Side-chain swaps in a nanobody against a Quadrisphaera TfoX/Sxy family protein

The nanobody covers a surface of this TfoX/Sxy family protein built mostly from loops and the helices beside them. One helix ends in a glutamate and runs into a loop of small residues and arginines, while a second loop leads into a helix that offers another glutamate and two leucines. The structures and binding effects described here are all computed, and none is measured.

Target: MAPVPADASDERRAQRRLGQELLDEVAADLAALPGSSRRRMFGCEGLFTAGRVVAFVDGDGALVVKLPPDRASDLVAEGTATRVRMGRSPAREWVAVPRAGAADELRPLWAELVRASYDHVSSGAPRPS

Starting nanobody: QVQLVESGGGSVQPGESLRLSCQASGRISSLNVMAWYRQAPGKQRELVARINKVDRAFYGDSAWGRFTISRDNTRNTVYLQMTSLNVEDTAVYYCNGIDIRGGYREYAEDYWGRGTQVTVSS

This is the structural model for those sequences.
Amino acid sequence: MAPVPADASDERRAQRRLGQELLDEVAADLAALPGSSRRRMFGCEGLFTAGRVVAFVDGDGALVVKLPPDRASDLVAEGTATRVRMGRSPAREWVAVPRAGAADELRPLWAELVRASYDHVSSGAPRPS
Amino acid sequence: QVQLVESGGGSVQPGESLRLSCQASGRISSLNVMAWYRQAPGKQRELVARINKVDRAFYGDSAWGRFTISRDNTRNTVYLQMTSLNVEDTAVYYCNGIDIRGGYREYAEDYWGRGTQVTVSS
């Protein structure tokens, strides 16, 4: 069983910065979408629509998005993403997509998922459950 | 419980190709993600290639365009086809498999092989 790496503090900071850079690039391509805005969240800069979170980067540098529950479940089942707990309730819609690959290869996937999150969040305000 | 064993490593000259294999003791179809990592002396372990249950593959910067990851559930094996090798590819290559129980990363079980050496030298 090979050990997993290194000083978590420096590695996490670097991974978070790289993830933020990729999200910034993707978000710039979406800047014309109605109601979209960039706002500081604790420790990162997220993408919002009408005051609601669309996308941000977590402490490991992964993209966090909110998707319809069936799509979130499919991404998890196939191994593209993992579930994210948002608050106390199980978050069936929130998933994290790791930066497992070159930025140029990941960019289309992140762009697709950020746009899907924007569409989902914009279509209404579903209750967390 | 999954055990992973790598093979196919060796010494080659720059420009040559190698195919690494990772044989699993359990069904690899039960793992959400299979991957190859490598670690050169004095460097951090880095992702080479990753493949999920629906054969969607992602490649690290060092491998993109030269390497191909694939899986064969019938043979319970994951492969890394490496082409156009150069000296910077010299490293120990590790097979990794992940079972993401319940879908949450913090409950995932990681399986690692012992590694296979690849040496590229003239």
């Amino acid at each position: 069983m090979a050990p997993v790496p290194a000083d978590a503090s420096d590695e996490r900071r670097a991974q978070r910065r790289l993830g933020q850079e990729l999200l910034d690039e993707v978000a710039a391509d979406l800047a014309a979408l109605p109601g979209s805005s960039r706002r500081r969240m604790f420790g990162c800069e997220g993408l919002f629509t009408a005051g609601r979170v669309v996308a941000f980067v977590d402490g490991d540098g992964a993209l966090v998005v909110k998707l319809p529950p069936d799509r979130a479940s499919d991404l998890v089942a196939e191994g593209t993403a993992t579930r994210v707990r948002m608050g106390r309730s199980p978050a069936r819609e929130w998933v994290a997509v790791p930066r497992a690959g070159a930025a140029d290869e990941l960019r289309p996937l992140w762009a697709e998922l950020v746009r899907a999150s924007y569409d989902h969040v914009s279509s209404g305000a579903p209750r967390p459950s | 419980q999954v055990q992973l064993v790598e093979s196919g490593g060796g010494s080659v000259q720059p420009g040559e190709s190698l195919r690494l294999s990772c044989q699993a003791s359990g069904r690899i179809s039960s793992l959400n993600v299979m991957a190859w990592y490598r670690q050169a002396p004095g460097k951090q372990r880095e992702l080479v290639a990753r493949i999920n249950k629906v054969d969607r593959a992602f490649y690290g910067d060092s491998a993109w365009g030269r390497f191909t990851i694939s899986r064969d559930n019938t043979r319970n094996t994951v492969y890394l086809q490496m082409t156009s090798l150069n000296v910077e590819d010299t490293a120990v290559y590790y097979c990794n498999g992940i079972d993401i129980r319940g879908g949450y990363r913090e409950y995932a079980e990681d399986y690692w092989g012992r590694g296979t050496q690849v040496t590229v030298s003239s």

Numbering runs sequentially along each chain, with no antibody scheme. At the start, the binder's CDR2 lies across target E78 to T80 and A100 to L109, CDR1 touches target G79, and CDR3 follows target T82 to R85. Every swap is made in the binder, on the best design so far.

Step 1. Y104→W enlarges a CDR3 ring that rests against target R83 and R85. Scored against the start, its predicted verdict is a loss. The tryptophan keeps both arginine contacts and also reaches target A91, so the contacts do not explain the result. The starting design stays.

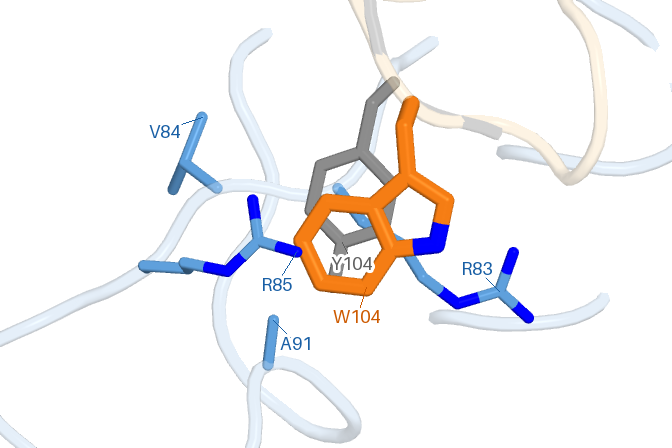
Binder Y104→W beside target R83, V84, R85 and A91, with the old side chain gray, the new one orange and the target's residues blue. Each close-up shows one of several predicted models, with close polar atoms joined by dashes; the text follows the consensus of the predictions, so the two can differ.

Step 2. K53→R + I100→F changes two loops. In CDR2, K53 lies against target E78 and shares a backbone hydrogen bond with it; in CDR3, I100 touches target T82. Against the best design so far, the pair likely wins on binding. R53 keeps the lysine's contacts and adds a hydrogen bond to the backbone of target A77. F100 spreads over target V76, G79, A81 and T82, and binder R105 gains a salt bridge to target D60. A broad ring plausibly covers these small residues better than isoleucine, though neither swap is tested alone. Both carry forward.

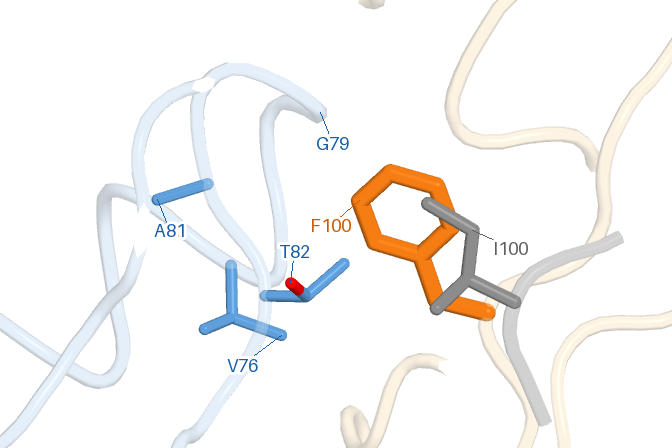
Binder I100→F with target V76, G79, A81 and T82.

Step 3. F58→L + R105→F replaces a CDR2 ring that sits on target E105, L106 and L109, and a CDR3 arginine that pairs with target D58 and D60 and touches T82. Predicted binding worsens sharply. No reliable placement of the binder emerges, so there are no new contacts to read. Lost salt bridges, thinner cover of the helix, or both could be responsible. Neither swap is kept.

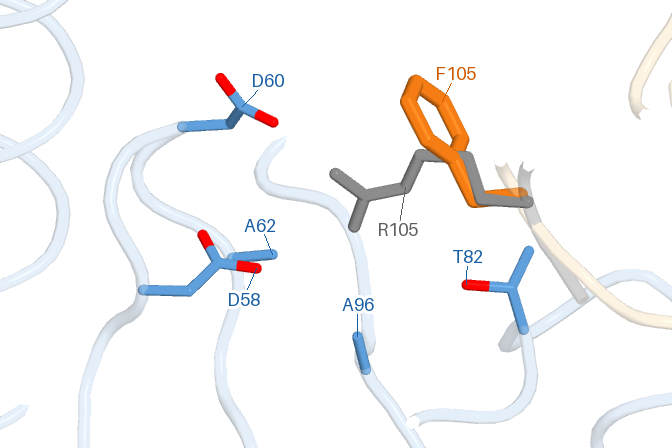
Binder R105→F with target D58, D60, A62, T82 and A96.

Step 4. N32→H alters a CDR1 residue that hydrogen-bonds to the backbone of target V76 and A77. The computed verdict is a gain. The histidine lies against target G79 without those bonds, and binder F100 loses its own touch on that glycine. A flat ring may suit the exposed backbone there, but the contacts do not clearly explain the improvement. H32 carries forward.

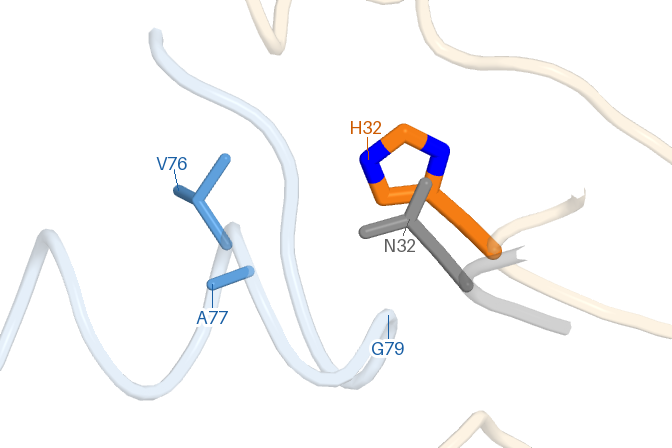
Binder N32→H with target V76, A77 and G79.

Step 5. A57→P + Y104→W combines a CDR2 alanine that only grazes target E105 with the tyrosine on target R83 and R85. Against the best design so far, this likely wins on binding. P57 remains marginal at the interface, while W104 contacts target R83, V84, R85 and A91, and binder F100 recovers target V76, G79 and A81. Since tryptophan alone loses in step 1, it may depend on the swaps made since, or the proline may supply the gain by stiffening CDR2. Both carry forward.

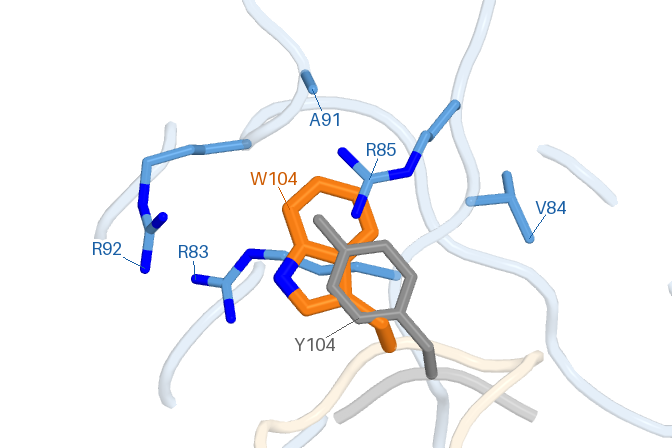
Binder Y104→W with target R83, V84, R85, A91 and R92.

Step 6. R53→K + W104→Y restores two starting residues. R53 bonds to the backbone of target A77 and E78, and W104 covers target R83 to R85 and A91. Modelled binding worsens. The lysine lacks the bond to A77, and the tyrosine touches only R83. Binder F100 also slips off target V76 and A81, and binder R105 loses a backbone bond to target R83. The larger residues seem to help seat their neighbours, though their shares cannot be separated. R53 and W104 stay.

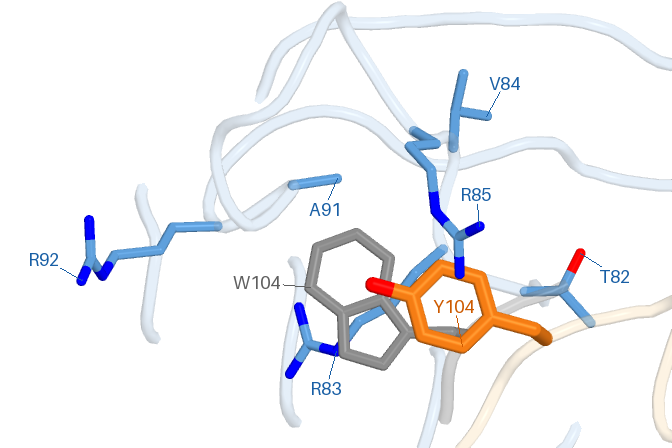
Binder W104→Y with target T82 to R85, A91 and R92.

Step 7. R105→Y replaces the arginine that forms salt bridges with target D58 and D60, lies along T82, V84 and A96, and bonds backbone to backbone with R83. The predicted verdict is a large loss. The variant has no dependable bound position. This single swap shows that the arginine matters to the prediction, probably because a neutral ring cannot balance two aspartates. R105 stays.

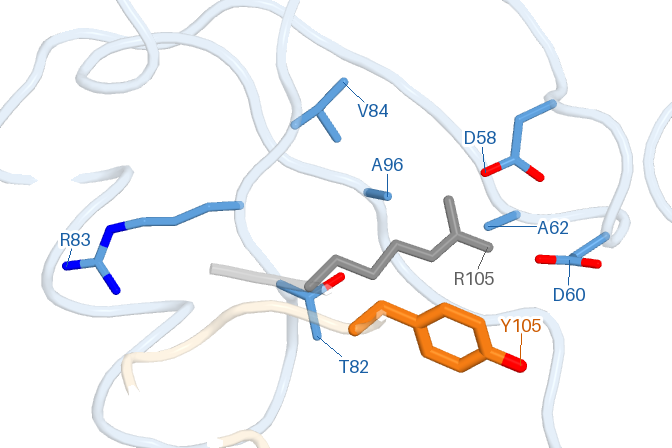
Binder R105→Y with target D58, D60, A62, T82 to V84 and A96.

Step 8. R50→W + R105→Y repeats that swap beside target D58 and D60 and adds one in CDR2, where R50 bonds to the backbone of target G79 and touches A100. Against the best design so far, the pair likely loses on binding by a wide margin. Y105 keeps only target T82, while W50 rests on target A100 and bonds to its backbone. Binder N52 and F58 lose some packing, and new contacts from binder D61 and G102 apparently cannot make up for the missing arginines. Both swaps are dropped.

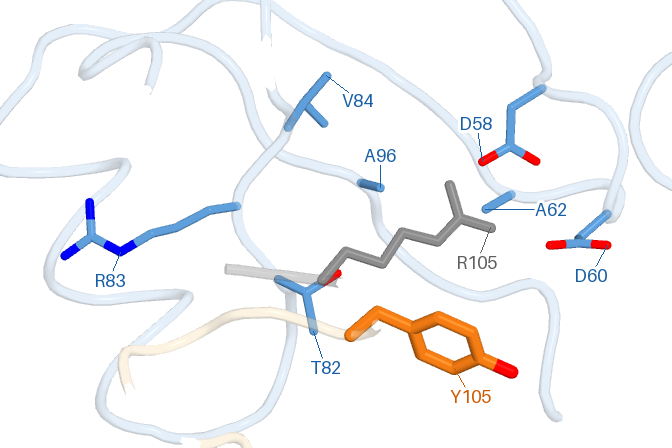
Binder R105→Y among target D58, D60, T82, R83, V84 and A96.

Step 9. H32→F + R53→S changes two residues at the target's helix end, where H32 touches A77 and G79 and R53 bonds to the backbone of A77 and E78. Predicted binding falls steeply, and the complex cannot be modelled with confidence. Serine is probably too short to reach target A77, and phenylalanine lacks histidine's polar nitrogens, but either could account for the loss. Neither is kept.

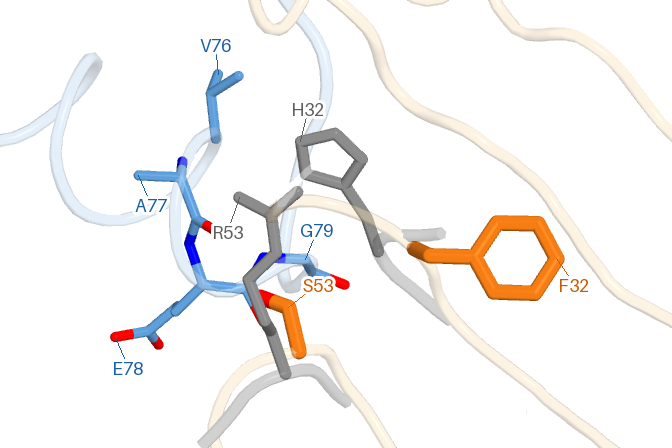
Binder H32→F + R53→S, laid onto the earlier design's pose, with target V76 to G79.

Step 10. Y59→R + G103→H changes two residues that bond through their backbones: Y59 to target A102 and E105, and G103 to target R83. Y59 also leans on that glutamate. The computed verdict is a large loss, with no trustworthy arrangement of the two chains. Backbone bonds depend on local shape, so a side chain at 103 or the missing ring at 59 may disturb them. The pair is dropped.

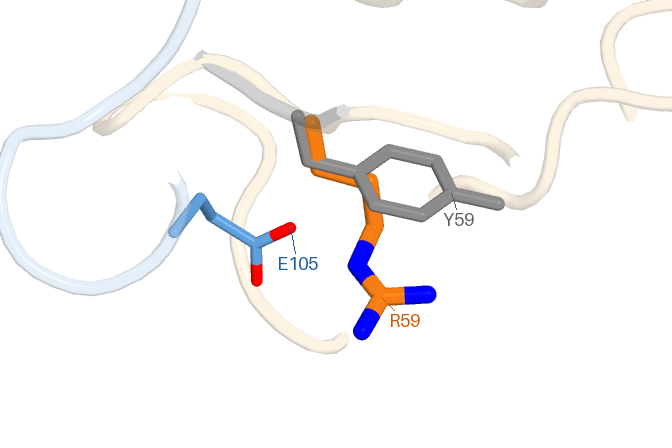
Binder Y59→R, laid onto the earlier design's pose, with target E105.

Step 11. N52→D + F58→Y makes two small chemical changes in CDR2. N52 nestles against target E78 and G79, bonding to the E78 backbone and to T80, while F58 covers target E105, L106 and L109. Against the best design so far, the pair likely loses heavily on binding. Where the variant would sit is uncertain. Aspartate gives up the amide's hydrogen-bond donor and brings negative charge near target E78, and the tyrosine hydroxyl may fit poorly by the leucines. Neither carries forward.

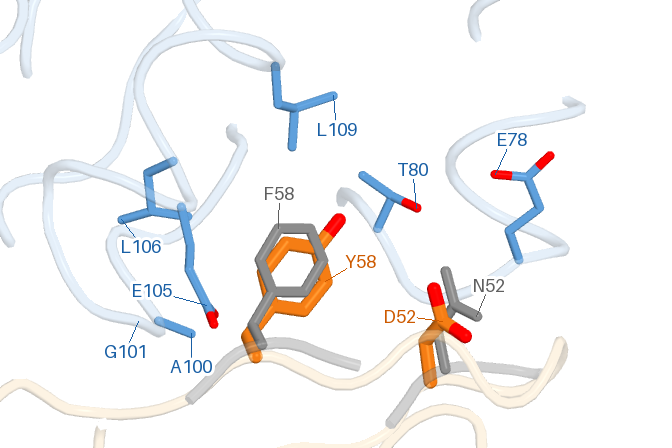
Binder N52→D + F58→Y with target E78, T80, A100, G101, E105, L106 and L109.

Step 12. H32→V puts a branched aliphatic residue where the histidine meets target A77 and G79. Expected binding worsens greatly. Valine keeps only G79; binder F100 loses target V76 and A81, and binder F58 loses target E105. Framework residues D61 and W64 pick up target A102 and D104, respectively, which suggests that the binder shifts when position 32 no longer reaches A77. H32 stays.

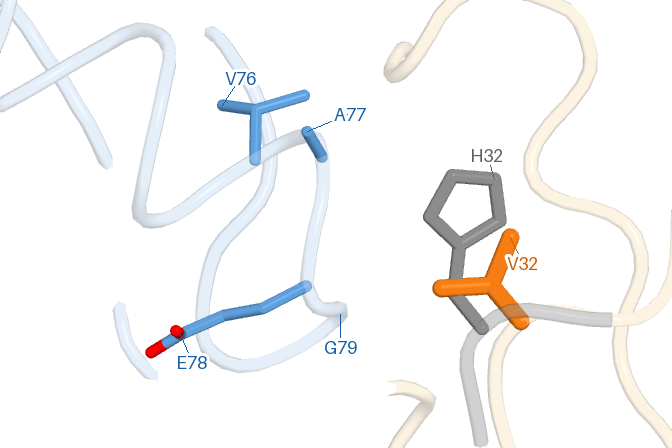
Binder H32→V with target V76, A77, E78 and G79.

Step 13. N52→R + F58→Y returns to the asparagine on target E78 to T80 and the ring on target E105, L106 and L109. The predicted verdict is a large loss, and no convincing complex forms in the model. Arginine may be too long for the asparagine's niche, even with target E78 nearby. F58→Y is shared with step 11, however, and could explain both results. Both swaps are dropped.

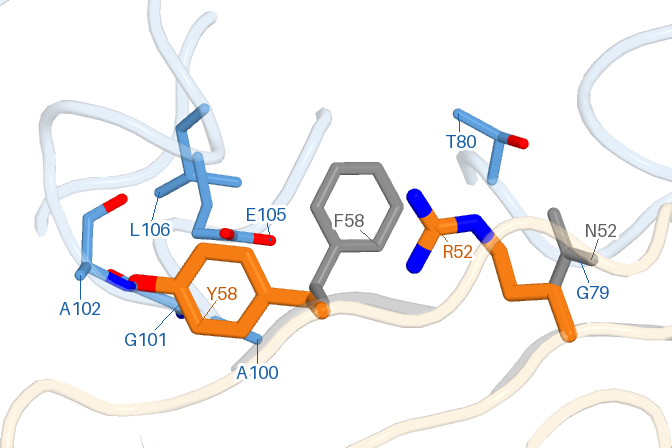
Binder N52→R + F58→Y, laid onto the earlier design's pose, with target G79, T80, A100 to A102, E105 and L106.

Step 14. R50→I changes only the arginine that bonds to the backbone of target G79 and touches A100. Against the best design so far, it likely loses a great deal of binding. Isoleucine still meets A100 but cannot make the bond, and binder F100 comes away from target V76, G79 and A81. The arginine probably ties the two target loops to the binder; tryptophan in step 8 also lacks the G79 bond. R50 stays.

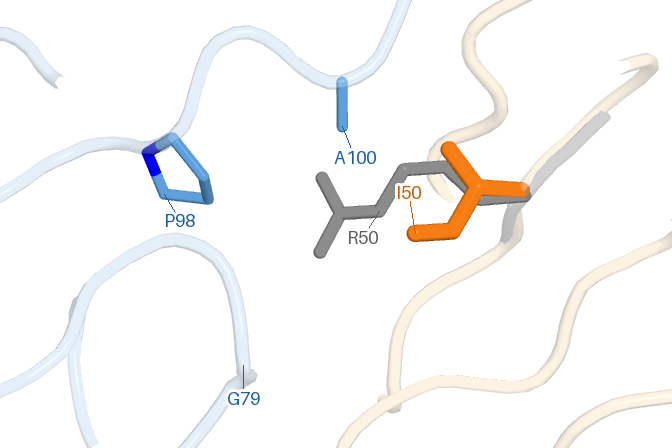
Binder R50→I with target G79, P98 and A100.

Step 15. R56→S shortens a CDR2 residue that now just brushes target L109. Predicted binding worsens sharply. Serine makes no lasting contact, and binder F100 loses target V76, G79 and A81. The arginine's direct contact does not explain so large an effect. It pairs with target E78 in the starting design, so it may contribute charge attraction, or it may support the loop's shape. R56 stays.

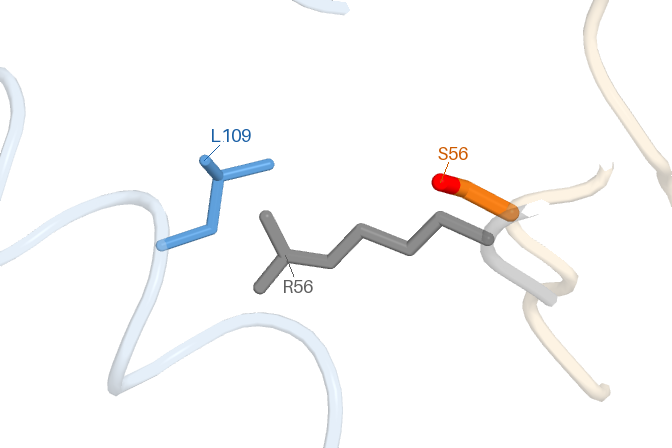
Binder R56→S with target L109.

Step 16. G103→K adds a long side chain to the CDR3 glycine whose backbone pairs with that of target R83. The computed verdict is a large loss, and the binder's position is left unresolved. Together with the histidine variant in step 10, this suggests that the loop needs glycine's small size or backbone freedom. G103 stays.

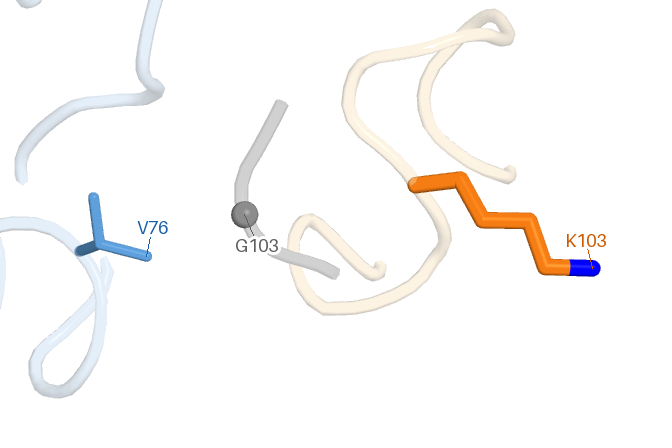
Binder G103→K, laid onto the earlier design's pose, with target V76.

Step 17. F100→V + W104→Y shrinks two CDR3 residues: F100 on target V76, G79, A81 and T82, and W104 on target R83 to R85 and A91. Against the best design so far, the pair likely loses badly on binding. Valine retains only T82, and tyrosine only R83 and R85. Binder R105 also loses target V84, A96 and its backbone bond to R83. The two large rings together probably hold CDR3 against the target loop. Neither swap is kept.

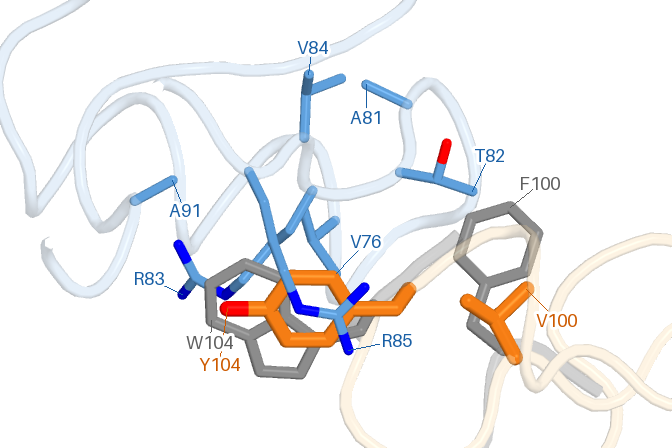
Binder F100→V + W104→Y with target V76, A81 to R85 and A91.

The best design overall comes from step 5 and carries N32→H + K53→R + A57→P + I100→F + Y104→W. It is predicted to bind far better than the start, and its interface is modelled with confidence.

Final nanobody: QVQLVESGGGSVQPGESLRLSCQASGRISSLHVMAWYRQAPGKQRELVARINRVDRPFYGDSAWGRFTISRDNTRNTVYLQMTSLNVEDTAVYYCNGIDFRGGWREYAEDYWGRGTQVTVSS

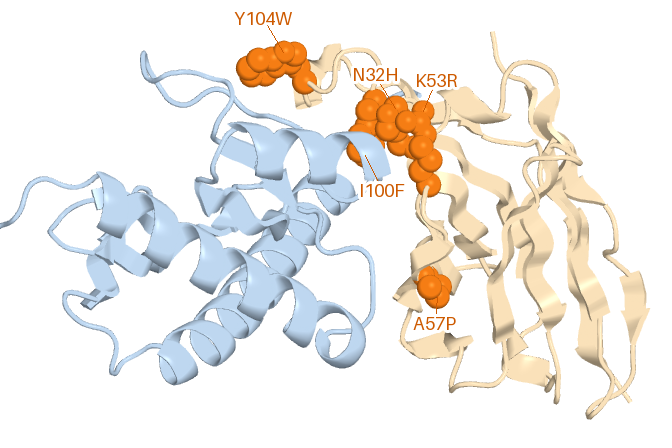
The whole final complex, with the target pale blue, the binder pale orange and the side chains that differ from the start as orange spheres.

The predictions favor a binder that surrounds the helix end and loop at target V76 to T82 with hydrogen-bond donors and flat rings. Binder R50, N52 and R53 bond to the exposed backbone, while H32 and F100 cover the small residues. Single swaps support H32 and R50; the evidence for the others comes from pairs. Over the neighbouring loop and helix, binder F58 covers the target's leucines and Y59 supplies backbone bonds, again tested only in pairs.

In CDR3, the predictions favor arginine at 105 facing target D58 and D60, and glycine at 103 against the backbone of target R83. Tryptophan at 104 is favored alongside P57 and the earlier gains, though not alone in the starting design. The changes to avoid are an aromatic ring at 105, a bulky side chain at 103, a branched aliphatic residue at 32 or 50, smaller residues at 100 and 104 together, and a charge at 52 combined with tyrosine at 58. Binder R56 is also best left long and positive, since serine there is predicted to cost much binding despite how little the arginine touches.